Scientist: The target is a tetratricopeptide repeat protein: MYQESLKISKELGDRSGIVRTLWQMGQIFQEKGNYKEALRCYHNASAIFYELDLPYKDLAGRLIAALKEEIGDALFDKYYEEVTADE

The starting antibody Fv, numbered sequentially along each chain: VH: EVQLLESGPELVRLGASVKVSCKASGYNFTDGMMYWVKQSHGKSLEWIGYIIPFIEITSYNQKFKGKATLTVDKSSSTAFMHLNSLTSEDSAVYYCARSNGDTLTRADTIYWGQGTSVTVSS VL: DIVMTQAAPSVPVTPGESVSISCRSSKSLVDSDGYNDLYWFLQRPGQSPQLLIYRASNRASGVPDRFSGSGSGTAFTLRISKVEAEDVGVYYCMQGVHARLTFGGGTKLDVK

In silico complex, binder last:
């Protein structure tokens, strides 16, 4: 359901729909303990906040920092490097 | 001027549901976040959650997950809080609140609704 | 979540005197931007909360200069100099680190 919604949002160029879907997916991944994919979702959503110059850039950063606090610096840094390398 | 006008007092039955509204005016409704706060009689304030109207993202205090649902109607500049399965513990005054920044950490001004009293009766 | 503690549930005061209200947090309130995310509110009887101090030490617009905030990390103080009758109410501290809010239990200021 969320993956299909994301595909439809990309096809229609709906950037706010993309951000909302990514954030919701990230919350689901985080709840299920898939922290790498949660971080990927939040990172990609944050990039769109910056691209559109939306006033939520600081909030996105704070939520990503909260994830870092949850899983610890070592695991967070590993996943962050893996997520950004896949770009 | 920024105003947050909440719906009127509610007297509801045990086990029922209630929906509190918070109509915003005086600013672009999709800018920033809307917070919801509970205050039980004679007690401190409790954060329920927030909603970001532009992208309709919500975040909840764990205590209120499953109890409260936050939504918005962008066309009417109105935020809503739905409370389900009401018990006496849900009797309280409920506030909506908004800062003039994107988060409270950048706020130098916070606007509050007037509060909505919810009383749950048996 | 970060626990906010106001040890004094009430403080009696005579108009013209000064008073300090304390607030402690279970964790540092310094956020990633270097600010102390500590806020003080006054709630007068029957009214919504009113912001007095943001980021520990900054007065909100329209707040008289007899109100001042100080402290950092985990210990904070609201000072009210030359208390006036209109200052009656309950004073709450609040933290907003990571946009998750928690409030102190409140300190009632009994102005005689």
């Amino acid at each position: 359901m969320y993956q299909e919604s994301l595909k439809i949002s990309k096809e229609l160029g709906d950037r706010s729909g993309i951000v909302r879907t990514l954030w919701q997916m990230g919350q689901i991944f985080q709840e299920k303990g898939n922290y790498k994919e949660a971080l990927r979702c939040y990172h990609n959503a944050s990039a769109i906040f910056y691209e559109l110059d939306l006033p939520y850039k600081d909030l996105a950063g704070r939520l990503i920092a909260a994830l870092k606090e949850e899983i610890g610096d070592a695991l967070f840094d590993k996943y962050y490097e893996e997520v950004t390398a896949d770009e | 001027e920024v105003q947050l006008l909440e719906s009127g007092p509610e007297l509801v039955r045990l086990g029922a549901s209630v929906k509190v509204s918070c109509k915003a005016s005086g600013y672009n409704f999709t800018d920033g976040m809307m917070y919801w706060v509970k205050q039980s009689h004679g007690k401190s304030l409790e954060w329920i959650g927030y909603i970001i109207p532009f992208i309709e993202i919500t975040s909840y205090n764990q205590k209120f997950k499953g109890k409260a649902t936050l939504t918005v109607d962008k066309s009417s500049s109105t935020a809503f809080m739905h409370l389900n399965s009401l018990t006496s513990e849900d009797s309280a005054v409920y506030y909506c609140a908004r800062s003039n920044g994107d988060t409270l950490t950048r706020a130098d001004t916070i606007y509050w609704g007037q509060g909505t009293s919810v009383t749950v009766s048996s | 979540d970060i626990v906010m503690t106001q040890a004094a549930p009430s403080v009696p005061v005579t108009p013209g005197e000064s008073v300090s209200i304390s607030c402690r947090s279970s964790k540092s309130l310094v956020d990633s931007d270097g600010y102390n995310d500590l806020y003080w509110f006054l709630q007068r009887p029957g009214q919504s909360p009113q912001l007095l101090i943001y980021r520990a030490s900054n007065r909100a617009s329209g707040v008289p200069d007899r109100f001042s905030g100080s402290g950092s990390g985990t210990a904070f103080t609201l000072r009210i100099s030359k208390v006036e009758a209109e200052d009656v109410g309950v004073y709450y501290c609040m933290q907003g680190v990571h946009a998750r809010l928690t409030f102190g239990g409140g300190t009632k200021l009994d102005v005689k």

All structures and outcomes here are computed predictions, not measurements.

For the first trial, true or false: heavy threonine 109 to glutamate with light leucine 101 to phenylalanine would favor binding.

Colleague: False; predicted binding is about unchanged. Neither position, in CDR-H3 and CDR-L3 respectively, touches the target steadily before or after.

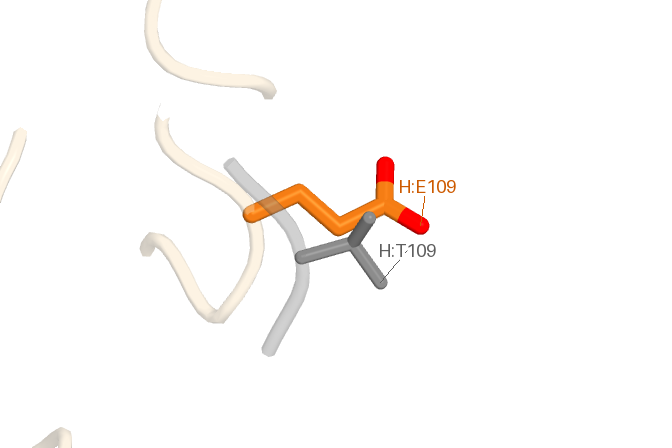
Heavy threonine 109 to glutamate, old side chain gray and new orange, with target residues, blue elsewhere, too distant to draw. In every panel, a dashed line is a polar contact in that particular model; the text goes by what most predictions agree on, which may be fewer bonds.

Scientist: With heavy glycine 101 to serine and aspartate 102 to histidine, does the antibody bind better or worse than the running best?

Colleague: Neither; it looks about equal in the predictions. Heavy His102 keeps the contact with target Pro55 and removes a negative charge near target Asp58, to no evident benefit. Position 101 makes no steady contact.

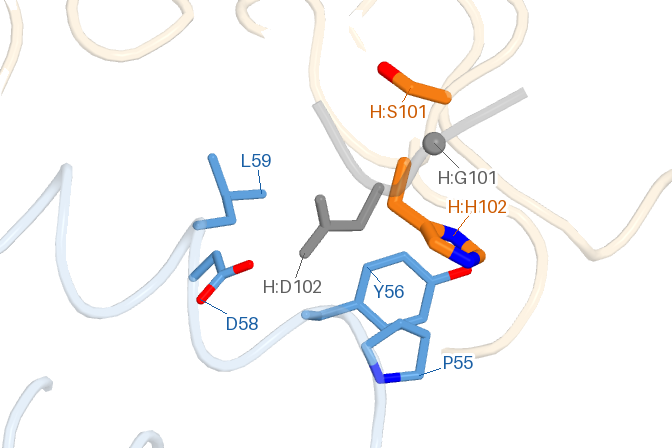
Heavy glycine 101 to serine and aspartate 102 to histidine, with target Pro55 and Asp58.

Scientist: Is the variant with heavy isoleucine 52 to alanine and light alanine 99 to leucine tighter or looser?

Colleague: Tighter, by prediction, so it becomes the running best. Light Ala99 only grazed target Leu59, whereas leucine rests against target Leu59, Arg62 and Leu63. In CDR-H2, Ala52 gives up target Leu59 but keeps Tyr56, which gains contacts with heavy Met33, Phe54 and Ile55. Filling one gap and easing another spot may both help.

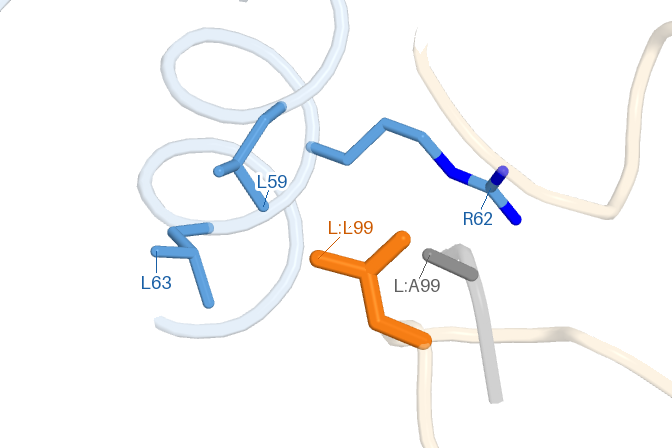
Light alanine 99 to leucine, with target Leu59, Arg62 and Leu63.

Scientist: What is the impact of heavy glutamate 56 to aspartate with light histidine 98 to arginine?

Colleague: Predicted binding strength is essentially unaffected. Heavy Asp56 forms a salt bridge with target Arg20, and light Arg98 replaces a hydrogen bond to target Glu69 with another salt bridge. But contacts with target Ala66 and Arg62 are lost, perhaps offsetting them.

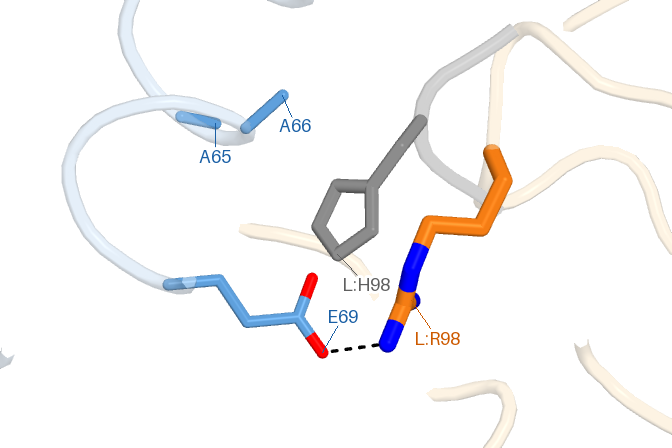
Light histidine 98 to arginine, with target Ala66 and Glu69.

Scientist: True or false: heavy isoleucine 55 to threonine with light aspartate 37 to alanine would outperform the running best.

Colleague: False, it is expected to underperform, and no reliable pose emerges. Heavy Ile55 lay against target Ser16, Phe49 and Tyr56, while light Asp37 formed a salt bridge with target Arg62. Losing either the hydrophobic bulk or the charge could be responsible.

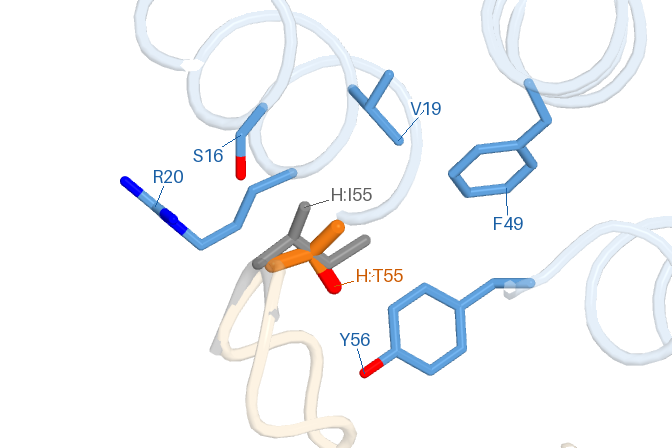
Heavy isoleucine 55 to threonine, with target Ser16, Phe49 and Tyr56.

Scientist: Would heavy alanine 52 to tyrosine with isoleucine 55 to threonine favor binding?

Colleague: No, it is predicted to disfavor binding strongly, again without a dependable pose. A tyrosine may crowd target Tyr56 where alanine fitted, though the threonine could contribute too.

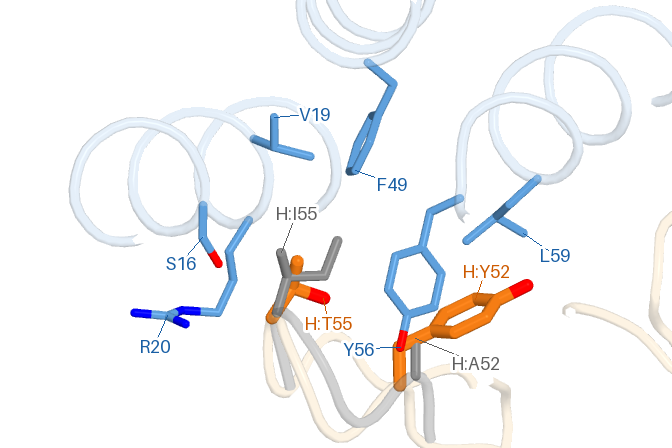
Heavy alanine 52 to tyrosine and isoleucine 55 to threonine, with target Phe49, Tyr56 and Leu59.

Scientist: Tell me whether heavy alanine 52 to glutamate and threonine 103 to leucine leave binding better or worse.

Colleague: Worse, by prediction. Heavy Glu52 still touches target Tyr56, but heavy Met33 and Phe54 lose their hold on it, suggesting that a larger, charged residue fits poorly. Heavy Leu103 also trades a hydrogen bond to target Arg62 for packing against Leu59 and Arg62.

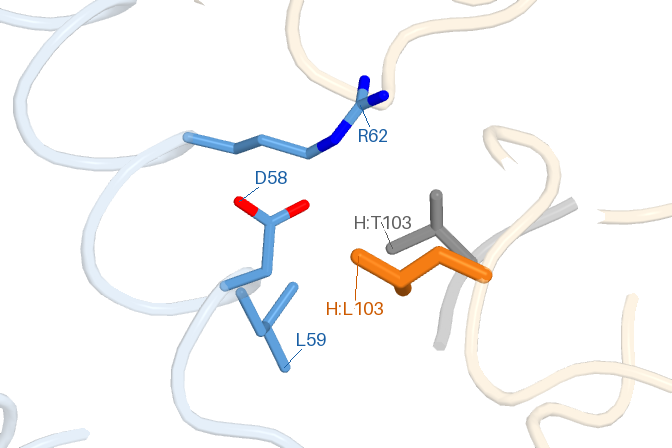
Heavy threonine 103 to leucine, with target Leu59 and Arg62.

Scientist: Tighter or looser with heavy phenylalanine 54 to arginine and isoleucine 55 to glutamine?

Colleague: Far looser in the model, which finds no convincing pose. The original pair covered target Phe49, Leu54, Pro55 and Tyr56, a largely nonpolar patch that probably suits two polar side chains badly.

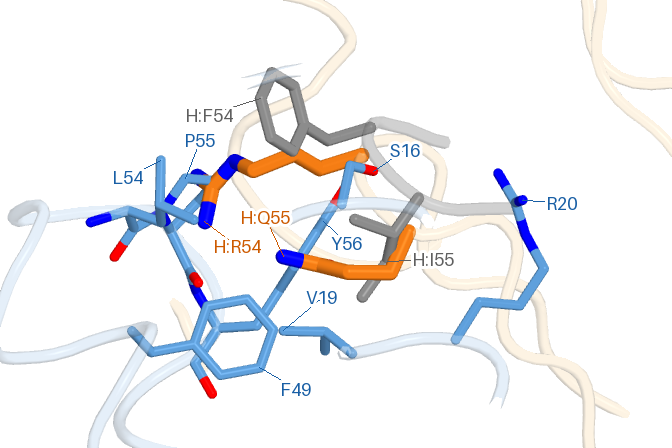
Heavy phenylalanine 54 to arginine and isoleucine 55 to glutamine, laid onto the earlier pose, with target Phe49, Leu54 and Tyr56.

Scientist: Identify the impact of heavy phenylalanine 54 to glutamate with threonine 105 to serine.

Colleague: Computed binding strength holds about level. Heavy Glu54 loses target Leu54 and Pro55 but keeps its packing and backbone hydrogen bond with Tyr56. Heavy Ser105 preserves the hydrogen bond to target Arg62. The ring at 54 seems dispensable, which casts more suspicion on position 55 in the previous trial.

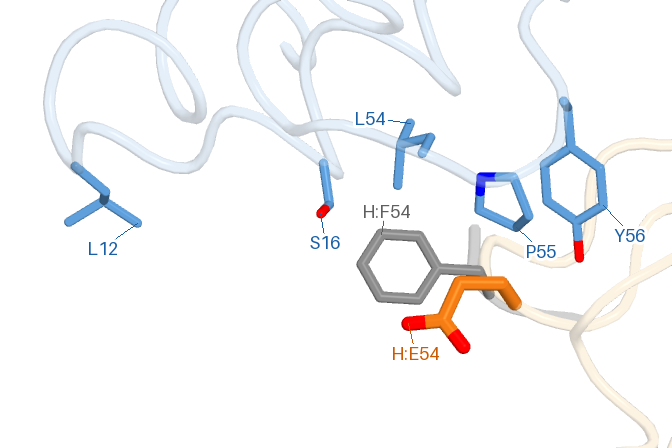
Heavy phenylalanine 54 to glutamate, with target Leu54, Pro55 and Tyr56.

Scientist: Would heavy isoleucine 57 to phenylalanine with arginine 106 to histidine outperform the running best?

Colleague: No, the two are predicted to tie. Heavy Phe57 stays on target Trp23, exchanging Arg20 for Gln27 and Leu63. Heavy His106 swaps a salt bridge with target Asp58 for a hydrogen bond, and removes a positive charge near target Arg62.

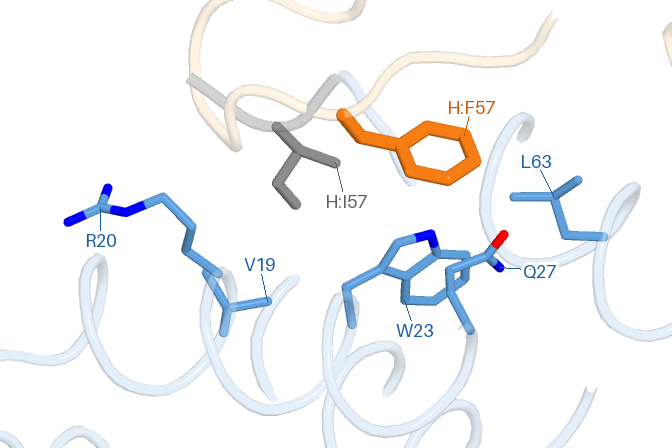
Heavy isoleucine 57 to phenylalanine, with target Trp23, Gln27 and Leu63.

Scientist: True or false: heavy isoleucine 55 to leucine with aspartate 102 to glutamate would favor binding.

Colleague: False; expected binding hardly moves. Heavy Leu55 keeps target Ser16 and Phe49 and picks up Val19 in place of Tyr56, so a similar hydrophobe seems acceptable. Heavy Glu102 hydrogen bonds to the backbone of target Leu59 but sits near the like-charged Asp58.

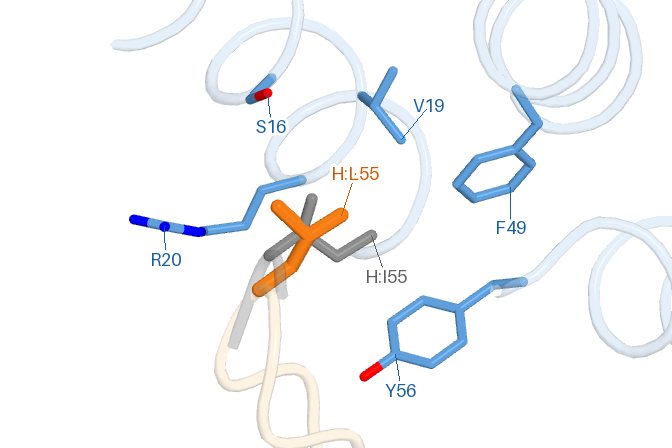
Heavy isoleucine 55 to leucine, with target Ser16, Val19 and Phe49.

Scientist: Better or worse with heavy arginine 106 to aspartate and light histidine 98 to leucine?

Colleague: Neither; the predictions are about equal. Heavy Asp106 turns the salt bridge with target Asp58 into a like-charge pairing, and light Leu98 keeps target Ala66 but loses Glu69. The contacts don't explain why this costs so little.

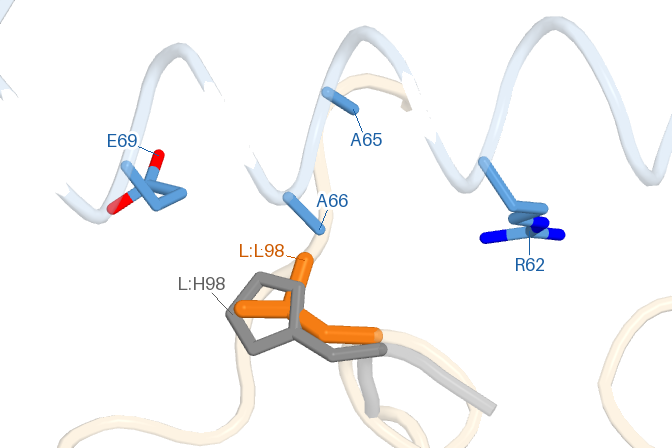
Light histidine 98 to leucine, with target Ala66 and Glu69.

Scientist: Is the variant with heavy isoleucine 55 to leucine and isoleucine 57 to leucine tighter or looser?

Colleague: Tighter in the model, and it is the new running best. Heavy Leu57 adds target Phe49 and Tyr56 to its contacts with Arg20 and Trp23, while heavy Leu55 makes backbone hydrogen bonds to target Arg20 and Tyr56. Leucine branches farther from the backbone, which may let the loop settle among these aromatic rings. Leu55 appeared in a tie earlier, hinting at Leu57 or the combination.

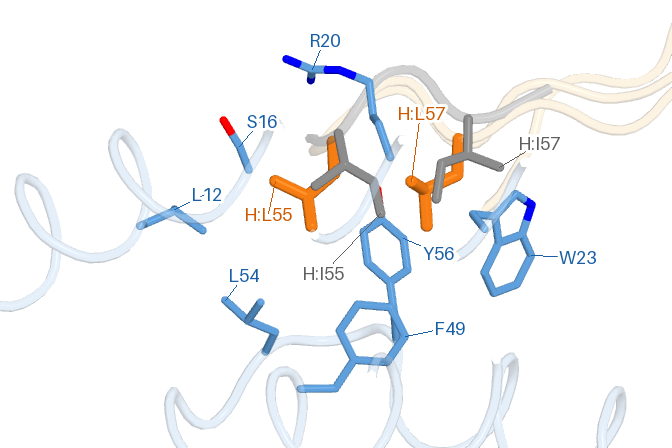
Heavy isoleucines 55 and 57 to leucine, with target Arg20, Trp23, Phe49 and Tyr56.

Scientist: What do heavy tyrosine 50 to tryptophan and leucine 57 to glutamate do to binding strength?

Colleague: Predicted strength decreases. Position 50 moves from target Trp23 to Leu59. Heavy Glu57 leaves the aromatic cluster and merely brushes target Trp23, Gln24 and Gln27, and heavy Ala52 and Leu55 lose backbone hydrogen bonds. A charge is probably unwelcome there, though the tryptophan may share the blame.

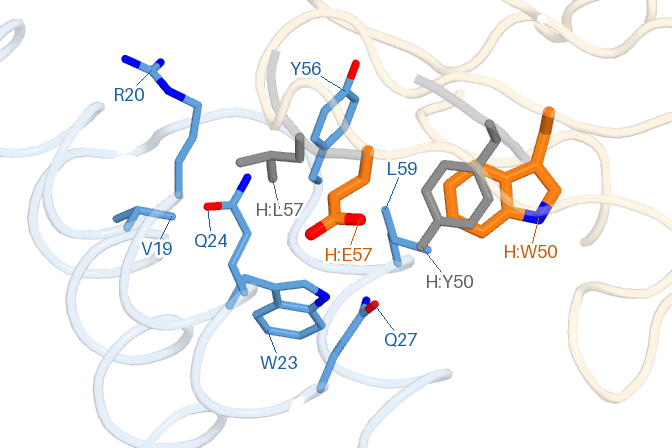
Heavy tyrosine 50 to tryptophan and leucine 57 to glutamate, with target Trp23, Gln27 and Leu59.

Scientist: True or false: heavy leucine 55 to arginine with glutamate 56 to isoleucine would outperform the running best.

Colleague: False, it is predicted to fall far short, with no trustworthy pose. Heavy Glu56 had little contact to lose. Arginine at 55 replaces a hydrophobe against target Tyr56 and brings positive charge near target Arg20, making it the likelier cause.

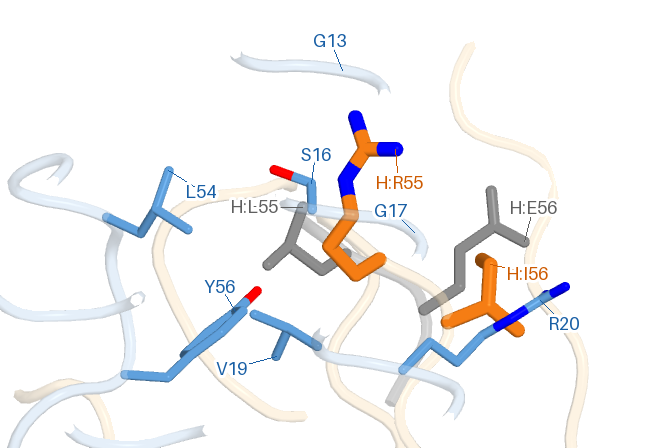
Heavy leucine 55 to arginine and glutamate 56 to isoleucine, with target Arg20 and Tyr56.

Scientist: Would heavy leucine 57 to lysine with light valine 97 to isoleucine favor binding?

Colleague: No, the prediction is that it disfavors binding. The pose shifts, and heavy Lys57 abandons the aromatic cluster to hydrogen bond with target Gln27 and touch Leu63. Light Ile97 retains the backbone hydrogen bond to target Arg62. Both charges at 57 have now accompanied a loss, suggesting the site needs a hydrophobe.

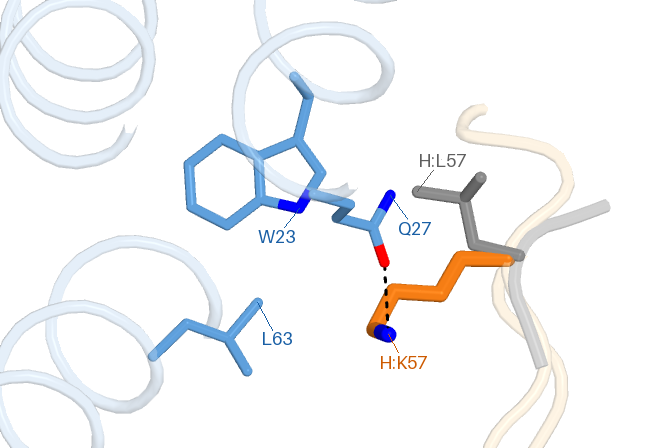
Heavy leucine 57 to lysine, the old binder laid onto the new pose, with target Trp23, Gln27 and Leu63.

Scientist: Do heavy leucine 104 to proline and light glycine 96 to leucine leave binding better or worse?

Colleague: Better, as computed, and both mutations are kept. Heavy Leu104 had no steady contact, but proline sits against target Tyr56, and heavy Thr105 gains a backbone hydrogen bond to target Asp58. Proline may stiffen CDR-H3 in a useful shape. Light position 96 only skims target Arg62 either way, though an indirect contribution remains possible.

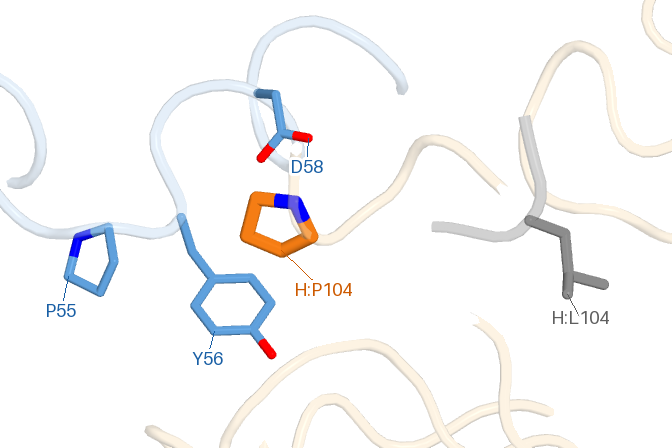
Heavy leucine 104 to proline, the old binder laid onto the new pose, with target Pro55, Tyr56 and Asp58.

Scientist: Which design is best overall?

Colleague: That one, carrying heavy Ala52, Leu55, Leu57 and Pro104 and light Leu96 and Leu99. It is predicted to bind far better than the start, with moderate confidence in the interface: VH: EVQLLESGPELVRLGASVKVSCKASGYNFTDGMMYWVKQSHGKSLEWIGYIAPFLELTSYNQKFKGKATLTVDKSSSTAFMHLNSLTSEDSAVYYCARSNGDTPTRADTIYWGQGTSVTVSS VL: DIVMTQAAPSVPVTPGESVSISCRSSKSLVDSDGYNDLYWFLQRPGQSPQLLIYRASNRASGVPDRFSGSGSGTAFTLRISKVEAEDVGVYYCMQLVHLRLTFGGGTKLDVK

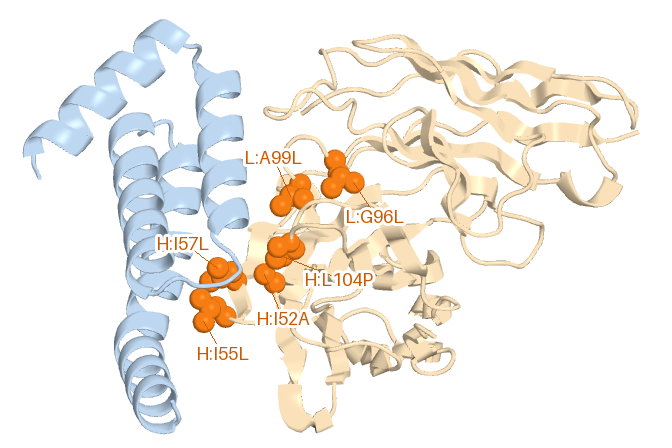
The final complex, target pale blue and binder pale orange, with mutated side chains as orange spheres.

Scientist: What does this target want from a binder?

Colleague: The predictions favor hydrophobic side chains at heavy 55 and 57, with leucines doing best, against target Trp23, Phe49 and their neighbors. Around target Tyr56, they favor a small residue at heavy 52 and proline at heavy 104. Target Arg62 is met by leucine at light 99, a negative charge at light 37 and a hydroxyl at heavy 105. Heavy 54, 102 and 106 and light 98 look tolerant, and extra salt bridges brought no predicted gain. Since mutations came in pairs, individual roles remain inferences, but the pattern argues against bulk at heavy 52, polar residues at heavy 55 and either charge at heavy 57.